User: What surface does this minibinder cover on its target, a DUF3368 domain-containing protein from Thiotrichaceae?

Target: MSLLIVADTGPLVILAKLNHLPLLRQLYTEIRIPETVLIEATTLAYRQDAKRIVGFAAQYAQVMPDIAEDDPDYLDYGLDAGETQAISWAKRANCPVLLDERRGRAVAKQEHLAVLGTVGLLLKAKQAGLIPEISSLLDNMLAHDYRLAPALIQQAKVLAGENQAI

Starting binder: MTKEEIEAFVEEMYEDTKDDPAYSGVLFGVKFAKGALKEGKSLKLLQLYALLIKKVYDRIKRAQ

Here is the predicted structure of the unmutated complex.
Amino acid sequence: MSLLIVADTGPLVILAKLNHLPLLRQLYTEIRIPETVLIEATTLAYRQDAKRIVGFAAQYAQVMPDIAEDDPDYLDYGLDAGETQAISWAKRANCPVLLDERRGRAVAKQEHLAVLGTVGLLLKAKQAGLIPEISSLLDNMLAHDYRLAPALIQQAKVLAGENQAI
Amino acid sequence: MTKEEIEAFVEEMYEDTKDDPAYSGVLFGVKFAKGALKEGKSLKLLQLYALLIKKVYDRIKRAQ
């Protein structure tokens, strides 16, 4: 069965920093990255892991041409260019979007898209036996200044069976 | 693009941008592409670097 997802910038960058981009290939058979998302991700990760992102894209993803602003599929909600392309492509393809930013997630939900965040991806990976636990990866994300809501972290640990007792 | 076309394109982008700080992102892409060419990396990776260099270059040029 083909499992398709469109990726946004933030998840690509943080997965590259964690050296866990392969999880995306292990969970999805088709990964699409809009050109603007790839440009943003490699620019933001340039100082750290741009080679990992470009190598991953070349080997495992389809890099999609950007949807033009005058295209009826272009979903203009005033989001960042990468998020706009990721959401617009996911809507066109009728597939989930990998997206963490709060406004972007709200827009994707308004457009009736399935939305997966990086934390959700890690949960799927643990449930599939691809990683032994998510807690250390969540700590590493915070150590890289990746913004995670405390309630999301706690909920994820509960769902993973990694909630701590005092 | 062929490997030879990518090599020529990468050299052209270097010469066109090396003296302009606004194009620093192009020069980083050029560095990565030259490294990939030297290491004999796959054509698909080289083509992706070329695409990225062109997109960044075009966006900077339009902004001027």

Advisor: It covers a mostly helical face, where target L38, I39, V54, A57, A58 and V63 form a nonpolar patch. The binder's third helix rests there through L45, L48, Y49 and L52. At the edges, binder K55 pairs with target E35, and binder F32, in the second helix, meets target K51. All structures and binding outcomes here come from computation, not measurement.

User: What does L51R do?

Advisor: It ranks far worse. Binder L51, in the third helix, lies against target E35. Arginine might seem a natural partner for that acid, but the variant has no reliable placement, so contacts cannot explain the loss. The start remains the incumbent, the best design so far.

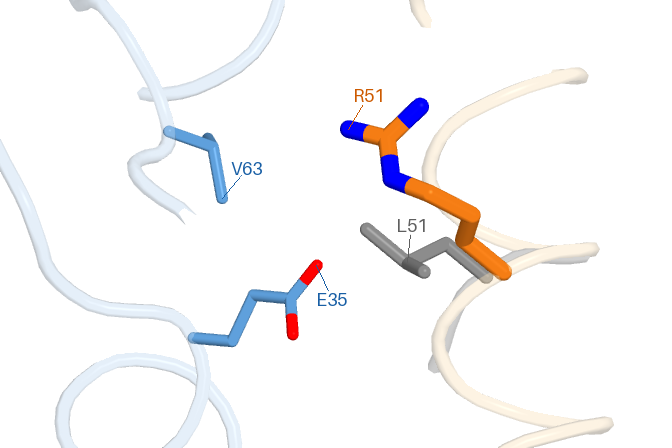
L51R beside target E35 and V63, with the old side chain gray, the new one orange and target residues blue. Throughout, dashed lines are the polar contacts of just the one model drawn; the text counts only contacts that most of the models share.

User: And F28Y+G29K?

Advisor: Predicted binding is greatly improved, making this the incumbent. Neither second-helix position held a steady contact before. Now binder Y28 packs against and hydrogen-bonds to target R47, while binder K29 grazes target T42 and T43. The pair plausibly extends the interface onto this polar surface, though neither substitution is isolated.

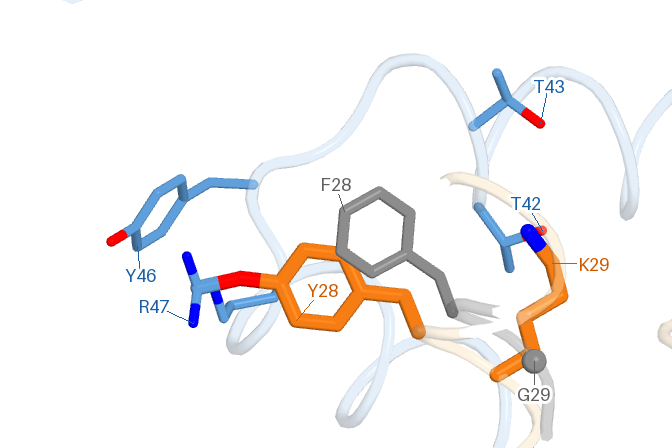
F28Y+G29K with target T42, T43, Y46 and R47.

User: What about Y14S+F32L?

Advisor: Predicted binding is essentially unchanged, and the incumbent stays. Position 14, in the first helix, has no steady contact either way. Binder L32 keeps phenylalanine's contact with target R47 but loses target K51. New hydrogen bonds from binder Y28 and K29 may offset lost third-helix packing.

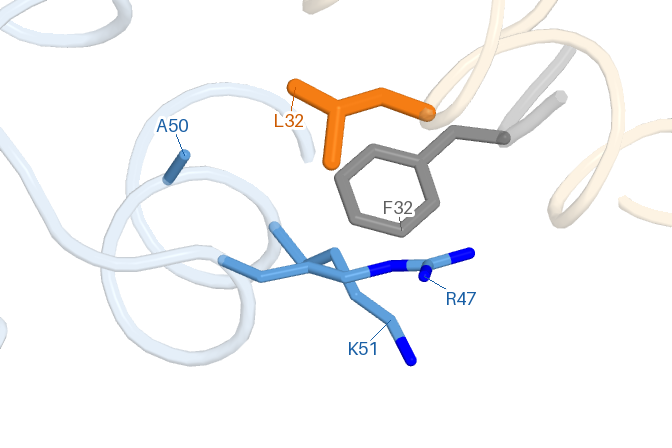
F32L with target R47, A50 and K51.

User: How does Y49D+L52F+V56I+R59Y fare?

Advisor: It ranks much worse and is dropped, with no dependable pose. In the incumbent, binder Y49 and L52 cover the nonpolar patch, while V56 and R59 skim target I39. Charge or extra bulk could disrupt that fit, but these third-helix substitutions cannot be separated.

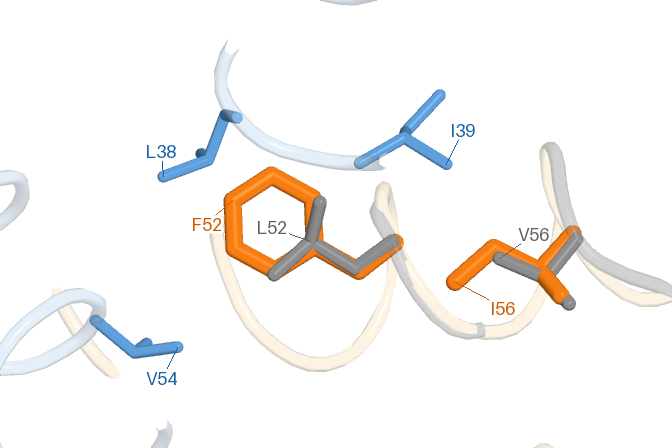
L52F+V56I laid onto the incumbent's pose, with target L38, I39 and V54.

User: What follows from L45E?

Advisor: This step is predicted to improve binding and is kept. Glutamate packs against target V54 and A58 as leucine did, suggesting that the patch's edge accepts a charged tip. Elsewhere, binder K29 gains hydrogen bonds to target T42 and T43, and binder F32 reaches target A50, so the benefit may be indirect.

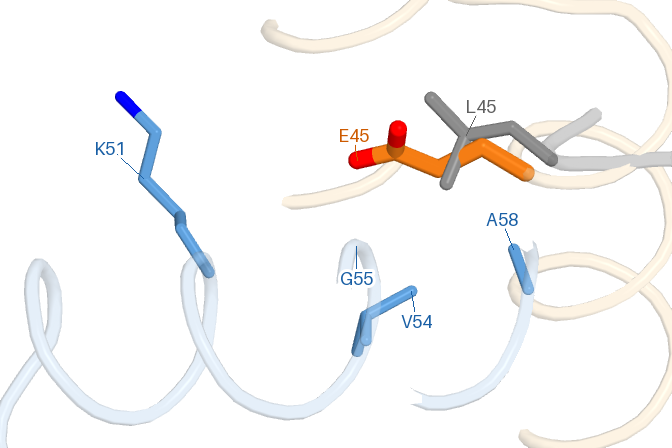
L45E with target K51, V54, G55 and A58.

User: And R59D?

Advisor: Predicted binding is reduced, so arginine stays. Binder R59 hydrogen-bonds to target T36 and forms a salt bridge with target D66. Aspartate does neither, and may be repelled by that acid. Binder K55 also switches from target E35 to D66.

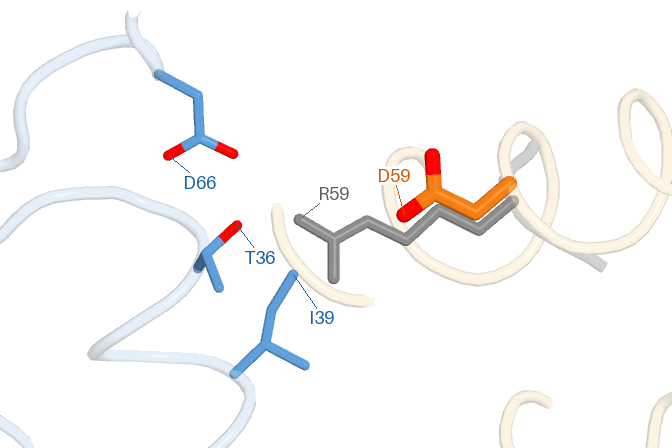
R59D with target T36, I39 and D66.

User: What about K29Y+K44F+Y49L+L52N?

Advisor: The set is predicted to impair binding severely and is discarded, as no convincing complex emerges. It replaces binder K29, which bonds to the target threonines, and third-helix residues touching target A58, V54, L38 and I39. Polar asparagine on the nonpolar patch is one possible cause.

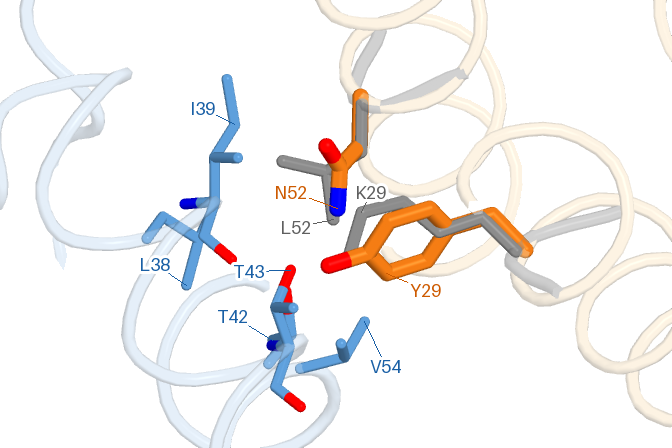
K29Y+L52N laid onto the incumbent's pose, with target L38, I39, T42, T43 and V54.

User: How does E39A+L51K compare?

Advisor: It ranks worse, and the incumbent holds. The new binder lysine forms a salt bridge with target E35, which leucine only brushed. However, alanine removes the bridge from binder E39, in the second helix, to target K51, and binder L52 loses target I39. The new pairing apparently does not repay those losses.

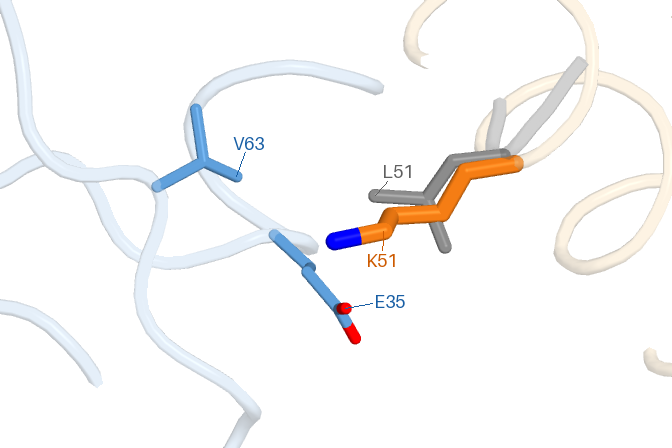
L51K with target E35 and V63.

User: What does V56H do?

Advisor: It ranks better and becomes the incumbent. Histidine packs against target I39 just as valine did, so the local contact does not explain the gain. Farther away, binder Y28 adds packing on target T43 and a bond to the backbone of target R47, although binder E39 loses its salt bridge.

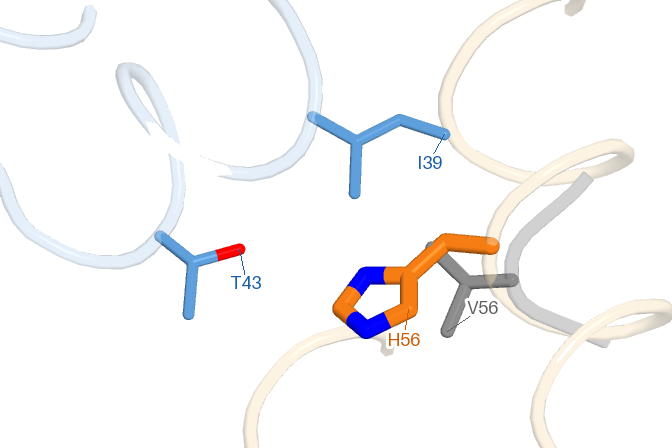
V56H with target I39 and T43.

User: And G25A+Y28S+K29R+K55G?

Advisor: The ranking is about level, so nothing carries forward. Binder position 25 loses a faint touch on target T43, serine gives up tyrosine's contacts, and glycine removes the bridge to target E35. In possible compensation, binder R29 bonds to the backbone of target I39 and T42, and binder F32 shifts onto target A45 and Y46.

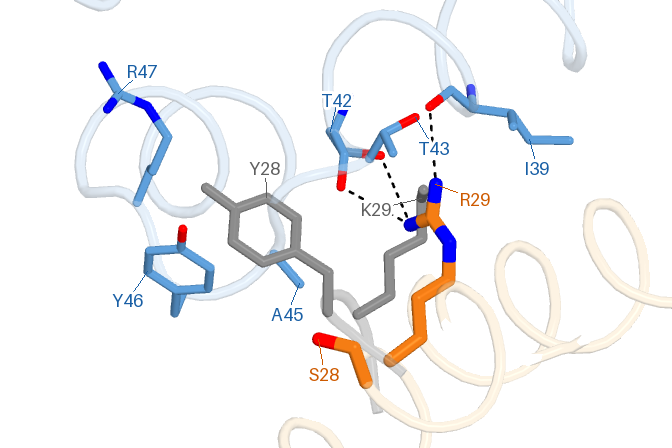
Y28S+K29R with target I39, T42, T43, A45, Y46 and R47.

User: What happens with Y49E+R59S?

Advisor: Predicted binding is sharply reduced, and both are dropped. Binder E49 still touches target V54, but binder L48 loses that contact, and serine lacks arginine's light touch on target T36 and I39. An acid against nonpolar valine is a plausible cost, though it is not tested alone.

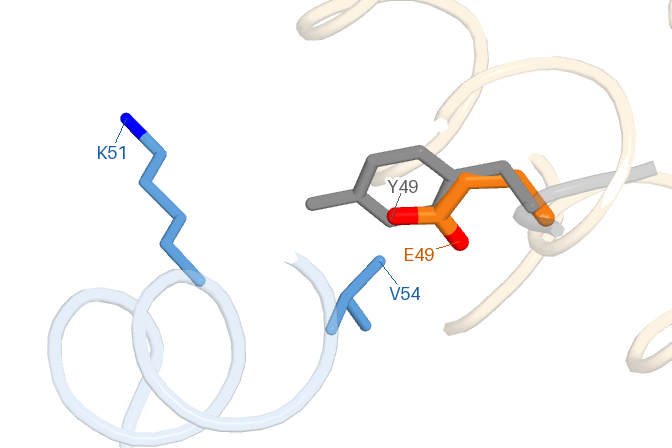
Y49E with target K51 and V54.

User: How about D16K+Y28F+F32I+G35D?

Advisor: Together they are predicted to improve binding, giving a new incumbent. Binder D35, in the second helix, forms salt bridges with target R47 and K51, where glycine had no steady contact. Binder F28 gives up tyrosine's hydrogen bonds and packs against target T42, R47 and A50. Binder I32 keeps phenylalanine's partners, and K16, in the first helix, stays off the interface. Binder E39 also regains target K51. Charge matching may help, but the credit belongs to the group.

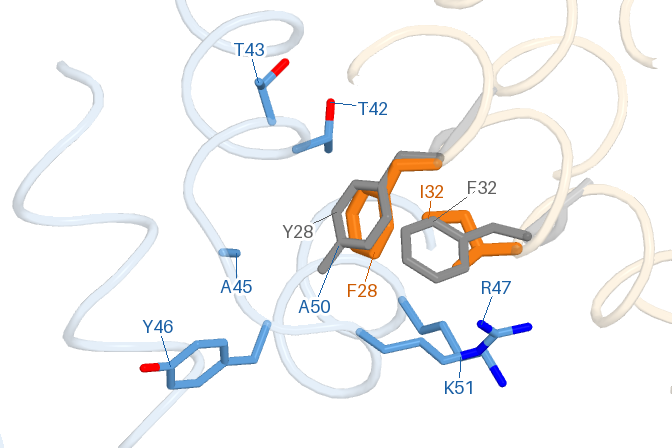
Y28F+F32I with target T42, T43, A45, Y46, R47, A50 and K51.

User: And F28I+K44H+E45R+L52Y?

Advisor: This step ranks far worse and is set aside, with no trustworthy binding arrangement. It alters binder F28's packing surface, both K44 and E45 against target A58, and binder L52 against target L38. Tyrosine might crowd the patch, but any of the substitutions could contribute.

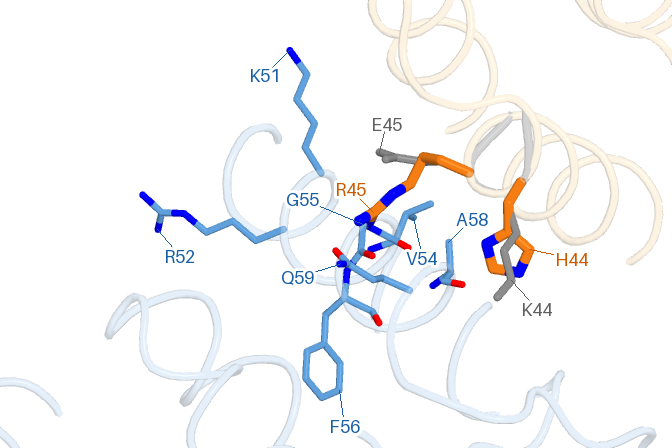
K44H+E45R laid onto the incumbent's pose, with target K51, R52, V54, G55, F56, A58 and Q59.

User: What does Y49W change?

Advisor: Predicted binding stays about the same, so tyrosine remains. The larger ring keeps target V54 and reaches target T42 and A50, but binder K29, I32 and D35 each lose some packing. Tryptophan seems to redistribute contact without a net benefit.

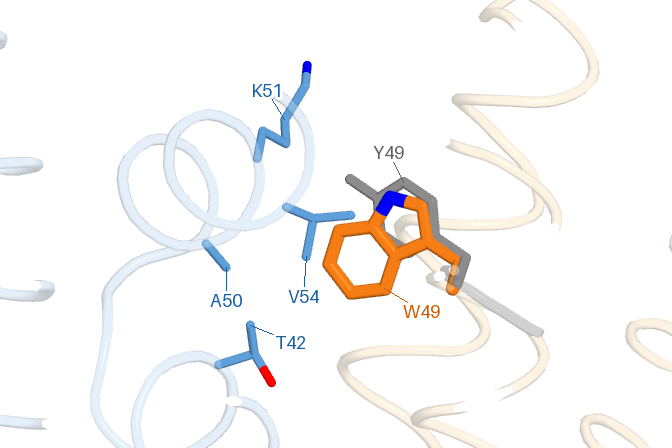
Y49W with target T42, A50, K51 and V54.

User: And R59A?

Advisor: It ranks roughly even with the incumbent, which is retained. Alanine loses arginine's bonds to target T36 and D66, so these appear dispensable here. That suggests R59D suffers from its added negative charge more than from losing arginine.

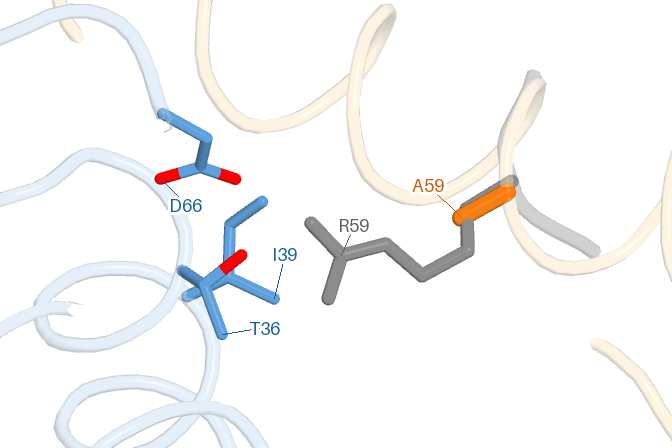
R59A with target T36, I39 and D66.

User: What about F28V+I32V?

Advisor: The pair is predicted to impair binding and is not kept. Both positions leave target R47 and A50, with binder V28 meeting target Y46 and binder V32 meeting target A45 and Y46. Binder K29 also loses contacts with target I39 and T42. Shortening both side chains may reseat the second helix less favorably.

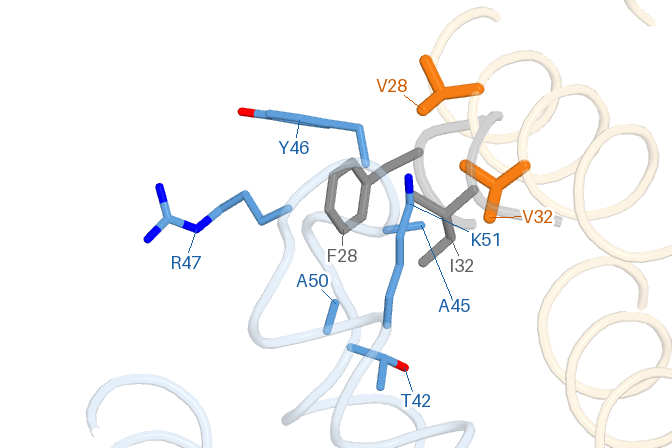
F28V+I32V with target T42, A45, Y46, R47, A50 and K51.

User: Which design ranks best overall?

Advisor: The incumbent, carrying D16K+G29K+F32I+G35D+L45E+V56H, with position 28 back at phenylalanine. It ranks far better than the start, and its interface is confidently predicted.

Its sequence: MTKEEIEAFVEEMYEKTKDDPAYSGVLFKVKIAKDALKEGKSLKELQLYALLIKKHYDRIKRAQ

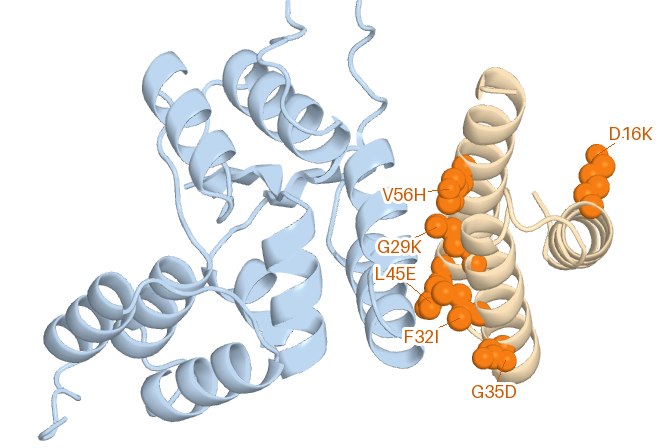
The whole final complex, with the target pale blue, the binder pale orange and side chains that differ from the start as orange spheres.

User: What does this target want from a binder?

Advisor: The predictions favor a third helix that covers the nonpolar patch with binder L48, L52 and an aromatic residue at 49, flanked by E45 and H56. Binder K44 bonds to the backbone of target A58 and binder K55 pairs with target E35, though neither is shown to be essential.

On the second helix, they favor nonpolar packing from binder F28 and I32, a long hydrogen-bond donor at 29 facing the target threonines, and acids at 35 and 39 facing the basic edge formed by target R47 and K51.

They disfavor arginine at binder position 51, aspartate at 59, and valine at both 28 and 32. Acids at 49 and replacements of L52 also look risky, although that evidence comes only from combined substitutions.